Interviewer: The target is a DUF6036 domain-containing protein from Bacteroidota.

Target sequence: MDILDEGILNLWKNLHDYNVKYIMVGGFATNLHGFSRTTDDCDIWIEDTPANRNNLRTALEKNEGLDFSAVERMEFVPGWSSIQLQSGLSLDIMTYLKGFPQEAFENCYNQASEALLYDLTIRFLQLNHLIEAKKQTGRPKDLIDVIELEKIQKGNV

Starting minibinder: RLRTKEELEKLVESYVEELEEEIKKGKSDILSVDMYFDEEENALYLEIYLEGGASITFRWEVQ

The two are predicted to dock like this:
Amino acid sequence: MDILDEGILNLWKNLHDYNVKYIMVGGFATNLHGFSRTTDDCDIWIEDTPANRNNLRTALEKNEGLDFSAVERMEFVPGWSSIQLQSGLSLDIMTYLKGFPQEAFENCYNQASEALLYDLTIRFLQLNHLIEAKKQTGRPKDLIDVIELEKIQKGNV
Amino acid sequence: RLRTKEELEKLVESYVEELEEEIKKGKSDILSVDMYFDEEENALYLEIYLEGGASITFRWEVQ
């Protein structure tokens, strides 16, 4: 899935327009740091507050024209949720990352890297934080990513 | 949060009851819900199927 596809761009615009507080993580964040590989999912880490949950619901309902009240009503922790959009895009939503306490969201958000996608500024997990999250998740593909991301981190790539 | 499998099942069953009532009343775009426990992942799932091929999946880890 290309991050610049028009259907995905509507999602980003709605998340922005409705003030959803989130940090892009996972494969798209890895691609934005310059380690290119195909990813099928969009992964976001959100601030877990009633206001942000309502903003997320509103953005999703605007994007899809369907009832997404469940994202306000259900607990995410200890877990995650996945939303299949009508376009076929999978959006994975987390309220914590392994290796990061919940209060770390604000710090990671303030230190997040930024990319300009059209006229939208997209926050994604800062390189050091992304490496730590992948180490703590520890899947074989995450540890492979760590090898390449650590080369970028040291500035020798 | 320390929740047992039984505590999570109780919580999620209450979500299912609420959603099924909404389906009966025609209050939402929800077509069906499915709750199941995955023994390999040690995780409880709630899947909510919406119109147009959209869905919402919640996954909670036990332990």

Designer: All structures and effects on binding here are computed, reflecting how a structure prediction model judges the interface, and none is measured.

Interviewer: The first variant changes the binder's third strand: phenylalanine 58 to tryptophan and tryptophan 60 to tyrosine. What happens?

Designer: The pair is predicted to be neutral, so the starting design remains the baseline. Trp58 keeps contact with target Met74, Phe76 and Ser81, trading Ala70 for Val71 and Glu75. Tyr60 preserves the hydrogen bond to the target's Glu75 backbone and adds Pro78. Both sites seem to tolerate another aromatic ring.

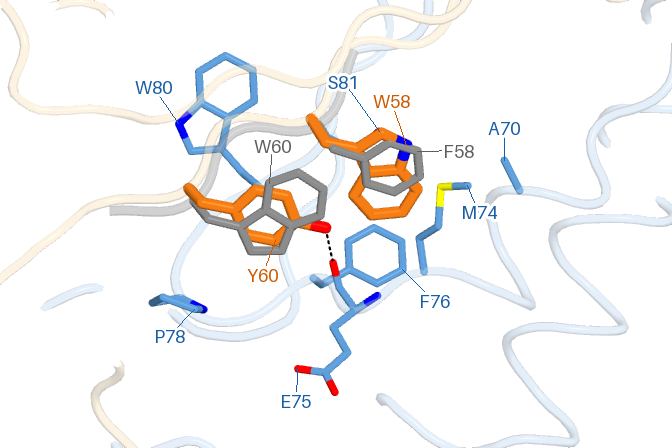
Phenylalanine 58 to tryptophan and tryptophan 60 to tyrosine near target Met74, Glu75 and Phe76, with old side chains gray, new ones orange and target residues blue. Dashes in these pictures mark polar contacts in a single prediction; a bond that most other predictions lack is treated as absent in the text.

Interviewer: What about serine 28 to asparagine, leucine 46 to valine and isoleucine 56 to serine?

Designer: The modelled interaction gets weaker. On the third strand, Ile56 lies against target Phe68 and Ile83, which small, polar serine only grazes. On the second, Val46 scarcely reaches target Met74. Lost hydrophobic packing is the likely cost, since loop position 28 has little contact to lose.

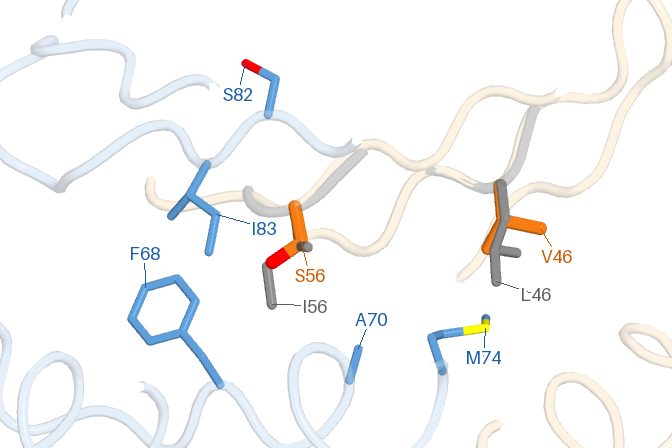
Isoleucine 56 to serine and leucine 46 to valine, with target Phe68, Met74 and Ile83.

Interviewer: And leucine 46 to isoleucine, threonine 57 to serine and glutamate 61 to valine?

Designer: This variant underperforms in silico. Positions 57 and 61 keep their backbone hydrogen bonds to target Ser82 and Pro78, as strand pairing runs through the main chain. But Ile46 loses target Met74, as does Leu19 on the binder's first helix, which may explain the decline.

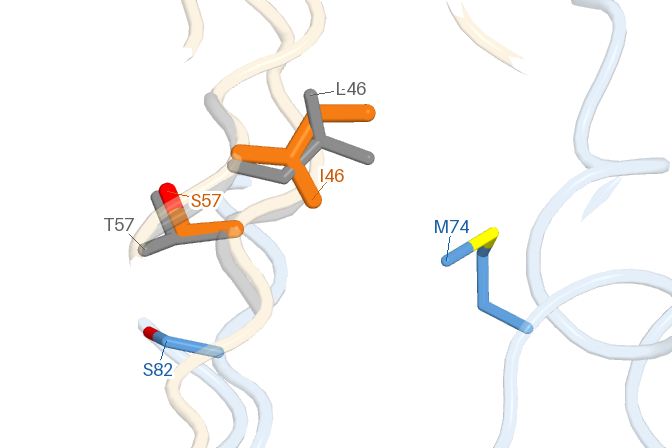
Threonine 57 to serine and leucine 46 to isoleucine, with target Ser82 and Met74.

Interviewer: Next, aspartate 29 to lysine, glutamate 51 to phenylalanine and glycine 53 to lysine?

Designer: The calculation disfavors them. The binder's loop residue Asp29 rests on target Leu66 and hydrogen-bonds to the Asp67 backbone, and lysine does neither. Phe51 picks up Leu66, apparently without compensating, while Lys53 stays peripheral.

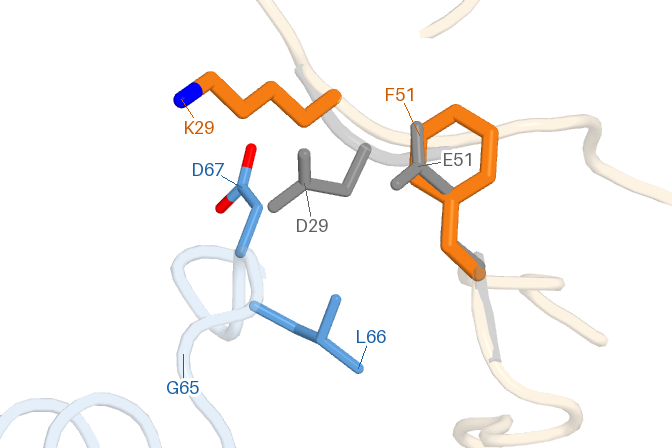
Aspartate 29 to lysine and glutamate 51 to phenylalanine, with target Leu66 and Asp67.

Interviewer: How about arginine 1 to asparagine, serine 28 to arginine and isoleucine 56 to tyrosine?

Designer: They are predicted to destabilize the complex, despite new contacts. Arg28 forms a salt bridge with target Asp67, Tyr56 hydrogen-bonds to the target backbone from Asp67 to Ala70, and position 1 stays uninvolved. However, the binder's Tyr15 loses its bond to the target's Glu75 backbone, and Leu19 leaves Met74. The bulkier residues may displace the helix.

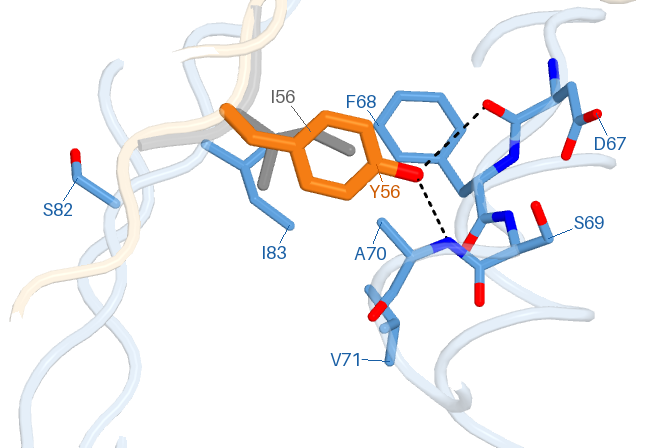
Isoleucine 56 to tyrosine, with target Phe68, Ala70 and Ile83.

Interviewer: Then aspartate 29 to alanine, glutamate 51 to glutamine and phenylalanine 58 to leucine?

Designer: The modelled interaction is essentially unchanged, and the baseline stays. Ala29 retains target Leu66 without the hydrogen bond, so that bond looks dispensable. Gln51 remains marginal. Leu58 gives up target Met74 but touches Phe76 and Pro78, suggesting that a ring is not essential there.

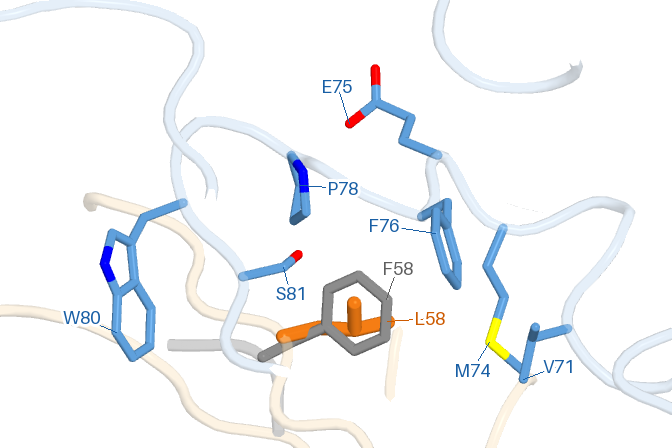
Phenylalanine 58 to leucine, with target Met74, Phe76 and Pro78.

Interviewer: What follows from glutamate 22 to tyrosine and isoleucine 56 to lysine?

Designer: The pair is predicted to be strongly deleterious. The model cannot place the binder reliably, so the new contacts are unknown. Tyrosine removes the helix's salt bridge from Glu22 to target Arg73, and lysine puts a charge where isoleucine meets the target's hydrophobic Phe68 and Ile83. Either could be responsible.

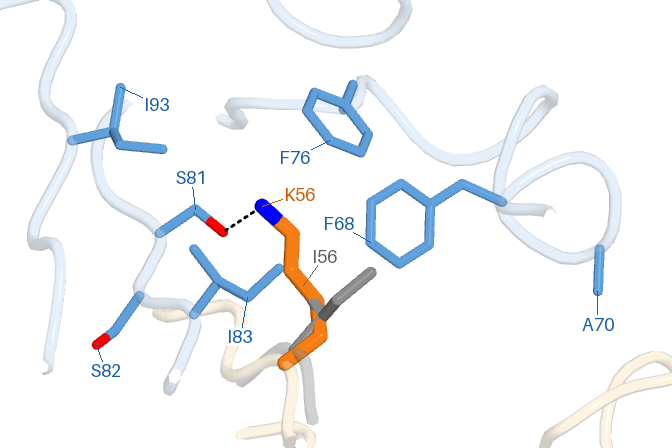
Isoleucine 56 to lysine, with target Phe68 and Ile83.

Interviewer: And alanine 54 to valine with tryptophan 60 to tyrosine?

Designer: The modelled interaction gets stronger, and this becomes the baseline. Where alanine offers only a methyl group on the third strand, Val54 reaches target Leu66, Phe68 and Gln86. Tyr60 keeps the bond to the target's Glu75 backbone, and binder Leu8 gains Pro78. Filling space at 54 is a plausible reason, though neither mutation appears alone.

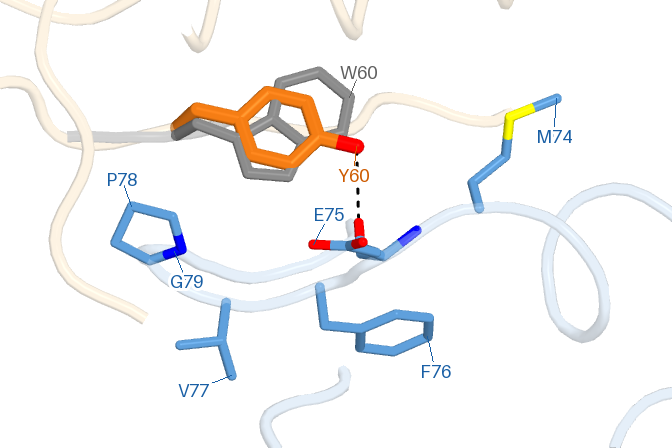
Tryptophan 60 to tyrosine, with target Glu75 and Pro78.

Interviewer: From there, glutamate 18 to valine, leucine 46 to asparagine and leucine 50 to methionine?

Designer: That combination is disfavored by the calculation. Val18 cannot keep the helix's salt bridge to target Arg73, and Asn46 brings a polar group near target Met74. Met50 adds target Asp67 to its Leu66 contact, but the losses probably outweigh that.

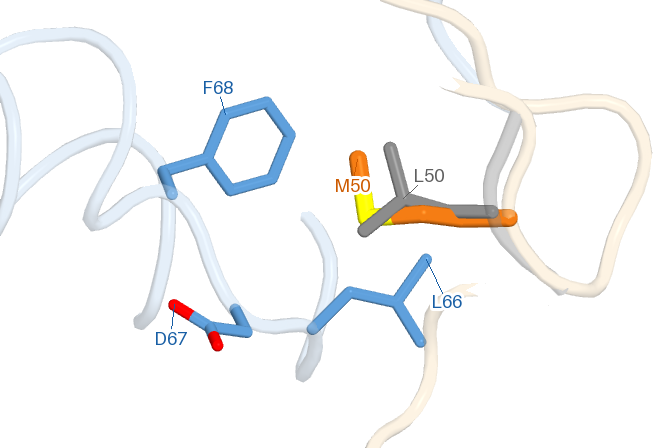
Leucine 50 to methionine, with target Leu66 and Asp67.

Interviewer: What of arginine 1 to alanine, leucine 19 to alanine and phenylalanine 58 to isoleucine?

Designer: These underperform in silico. Ala19 no longer reaches target Met74, while Ile58 keeps Met74 but loses Ala70, Phe76 and Ser81. Shrinking both side chains probably leaves this hydrophobic patch poorly covered. Arg1 has only glancing contacts to give up.

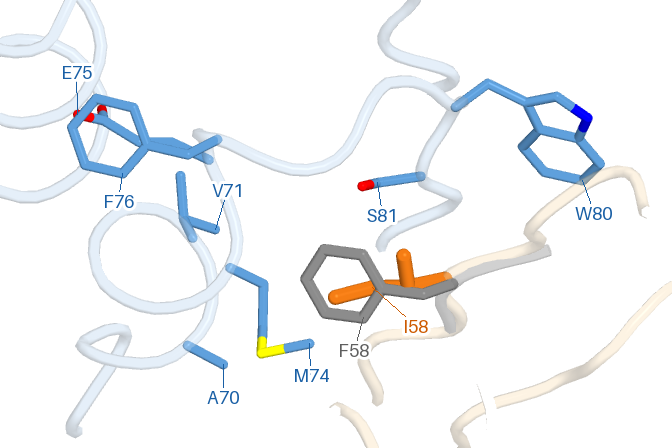
Phenylalanine 58 to isoleucine, with target Ala70, Met74 and Phe76.

Interviewer: Now arginine 1 to threonine, tyrosine 15 to glutamate and isoleucine 56 to valine?

Designer: The prediction is a destabilized complex. Val56 still meets target Phe68 and Ile83, and Thr1 makes no lasting contact, so suspicion falls on the helix. Glu15 pairs with target Arg73 and still touches Met74, but lacks tyrosine's ring and its bond to the Glu75 backbone.

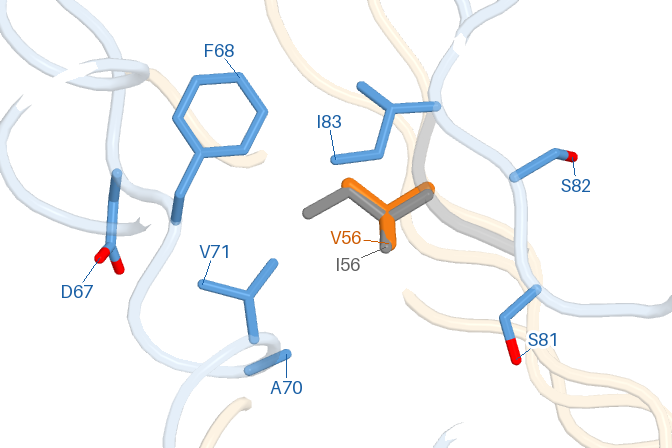
Isoleucine 56 to valine, with target Phe68 and Ile83.

Interviewer: How do phenylalanine 58 to glutamate and tyrosine 60 to phenylalanine fare?

Designer: The modelled interaction gets much weaker. Glu58 hydrogen-bonds to target Ser81 but loses Ala70 and Phe76, and a carboxylate is likely costly in such nonpolar surroundings. Phe60 still lies against target Glu75, yet has no hydroxyl to bond with its backbone.

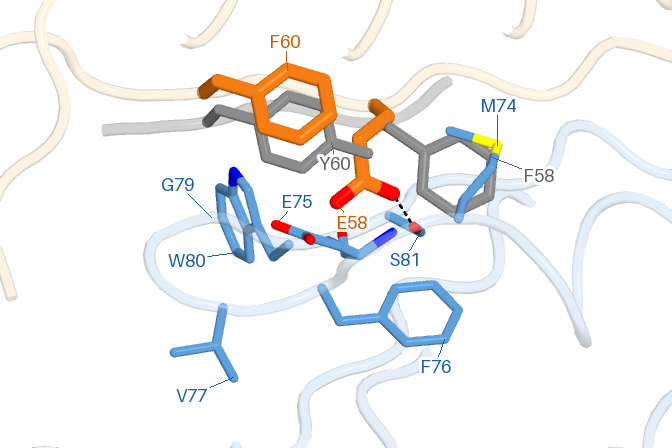
Phenylalanine 58 to glutamate and tyrosine 60 to phenylalanine, with target Met74, Glu75 and Ser81.

Interviewer: And arginine 3 to isoleucine with leucine 46 to alanine?

Designer: The calculation strongly disfavors them. Ile3, in the binder's opening loop, forfeits the salt bridge to target Glu75. Position 46 only brushes target Met74 before and after, but alanine may leave a gap in the binder's own packing. Binder Leu8 and Leu19 also lose target Pro78 and Met74, consistent with a shifted helix.

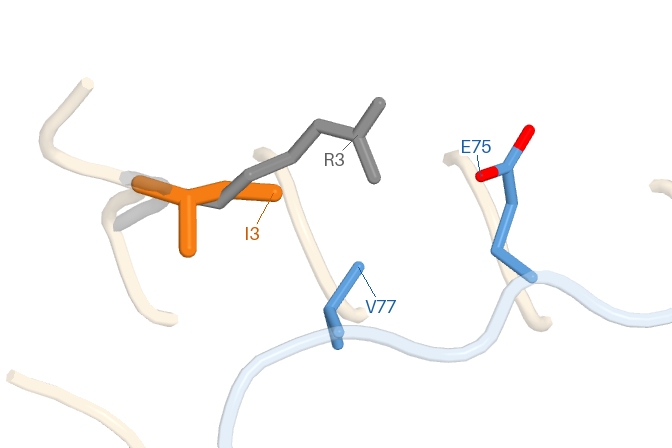
Arginine 3 to isoleucine, with target Glu75 and Val77.

Interviewer: What about leucine 19 to histidine and glutamate 51 to lysine?

Designer: They are predicted to be deleterious. His19 exchanges packing on target Met74 for a hydrogen bond to Ser69, and binder Tyr15 also moves from Met74 toward Ser69. Position 51 stays at the fringe of target Leu66, so the more polar residue at 19 is the likelier cause.

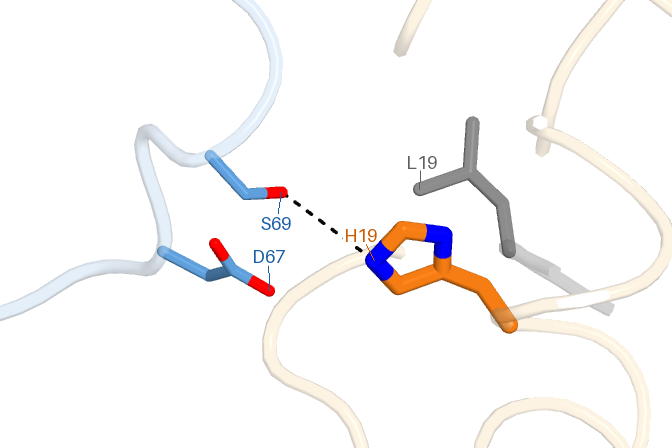
Leucine 19 to histidine, with the old binder overlaid on the new pose near target Asp67 and Ser69.

Interviewer: Next, leucine 11 to methionine, glycine 52 to lysine and phenylalanine 58 to tryptophan?

Designer: This variant outperforms the baseline in silico and replaces it. On the helix, Met11 settles against target Glu75, which leucine hardly reaches. Lys52 gives its loop a long side chain to lay against target Leu66 and Gln86. Trp58 spreads across target Val71, Met74, Glu75, Phe76 and Ser81. Broader packing probably helps, but Trp58 also appears in a neutral variant, so it cannot take the credit alone.

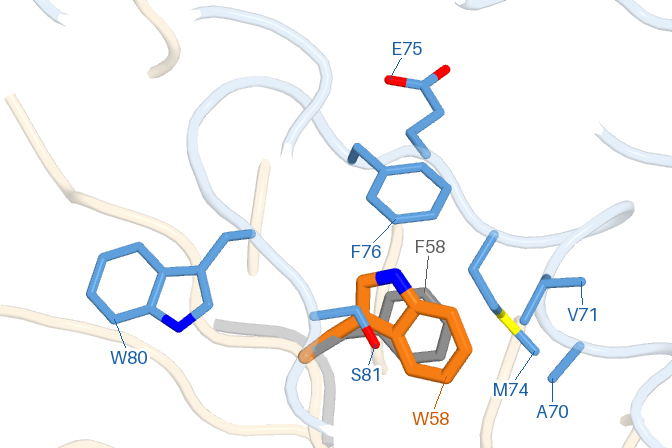
Phenylalanine 58 to tryptophan, with target Val71, Met74 and Phe76.

Interviewer: Then glutamate 18 to lysine, leucine 19 to methionine and arginine 59 to glutamate?

Designer: The modelled interaction weakens. Lys18 loses the salt bridge to target Arg73, whose charge it now shares, and Met19 leaves target Met74. On the third strand, Glu59 keeps both the backbone bond and the packing with target Trp80, so the helix mutations look more suspect.

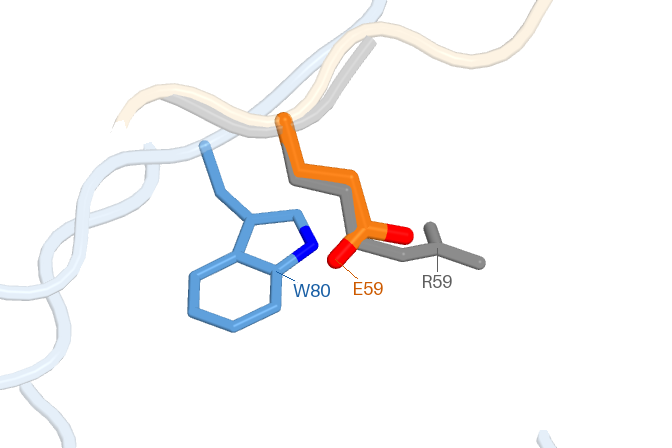
Arginine 59 to glutamate, with target Trp80.

Interviewer: And leucine 19 to asparagine, lysine 27 to histidine and lysine 52 to glutamate?

Designer: These are predicted to destabilize the complex severely. Asn19 loses target Met74, Glu52 largely withdraws from Leu66 and Gln86, and His27 merely skims Asp67. Binder Glu22 also loses target Arg73. Loosening the helix and the loop together may explain the size of the drop.

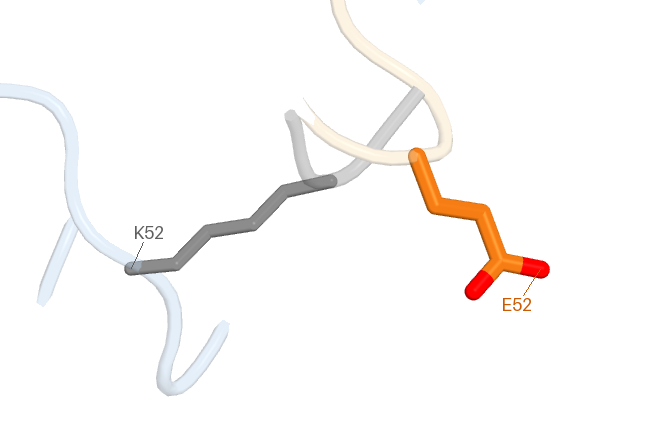
Lysine 52 to glutamate, with the old binder overlaid on the new pose and no target residue near enough to draw.

Interviewer: What about alanine 43 to leucine, leucine 44 to tryptophan and glutamate 51 to lysine, on the second strand?

Designer: The calculation favors them, making this the baseline. Leu43 reaches target Trp80, which alanine does not, plausibly giving that large ring a hydrophobic partner. Binder Glu61 also gains Trp80 and a salt bridge to target Lys98, while Arg59 bonds to target Ser82. Trp44 has no stable target contact and Lys51 remains marginal, so contacts don't explain any part they play.

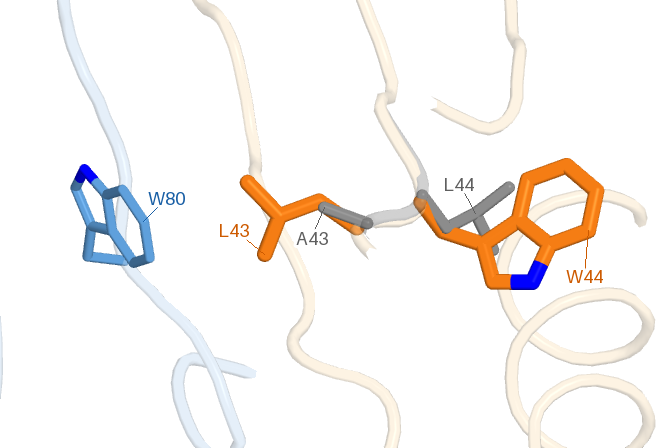
Alanine 43 to leucine and leucine 44 to tryptophan, with target Trp80.

Interviewer: And leucine 8 to valine, arginine 59 to histidine and glutamine 63 to alanine?

Designer: They are predicted to be neutral, so the baseline stays. Val8 loses target Pro78, but binder Leu2 picks it up. His59 trades target Ser82 for additional hydrogen bonding with Trp80, and Ala63 sheds only a faint contact. These exchanges seem to balance.

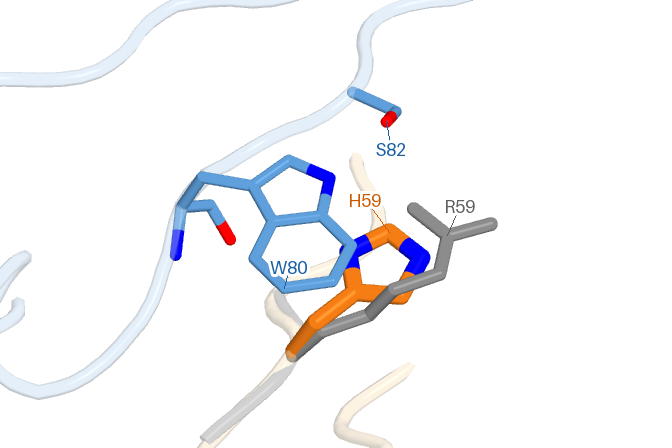
Arginine 59 to histidine, with target Trp80 and Ser82.

Interviewer: Which design comes out best overall?

Designer: The one carrying Met11, Leu43, Trp44, Lys51, Lys52, Val54, Trp58 and Tyr60. It far outperforms the start in silico, with a confidently predicted interface.

Final sequence: RLRTKEELEKMVESYVEELEEEIKKGKSDILSVDMYFDEEENLWYLEIYLKKGVSITWRYEVQ

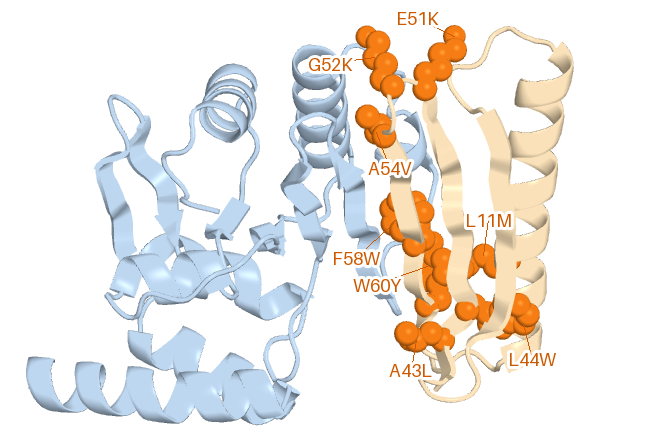
The final complex, with the target pale blue, the binder pale orange and side chains that differ from the start as orange spheres.

Interviewer: So what does this target want from a binder?

Designer: The predictions favor a strand, binder residues 55 to 61, whose backbone pairs with the target from Gln84 to Pro78. Its side chains should be largely hydrophobic where they meet the target: valine at 54 for Leu66 and Phe68, isoleucine at 56 for Phe68 and Ile83, and a large nonpolar residue at 58 for Met74 and Phe76. Position 60 suits an aromatic that can hydrogen-bond to the target's Glu75 backbone.

Alongside, they favor the binder's Tyr15 and Leu19 covering target Met74, acidic residues at 18 and 22 facing Arg73, and Arg3 and Met11 meeting Glu75. At the edges, binder Lys52 reaches target Leu66 and Gln86, and Leu43 covers Trp80.

The calculation disfavors variants that put charge at 56 or 58, remove it at 3 or 18, or replace Leu19 or Leu46, even conservatively. Because the mutations come in groups, these single-position preferences are inferences. Above all, avoid gaining a polar contact at the expense of the helix's packing on target Met74.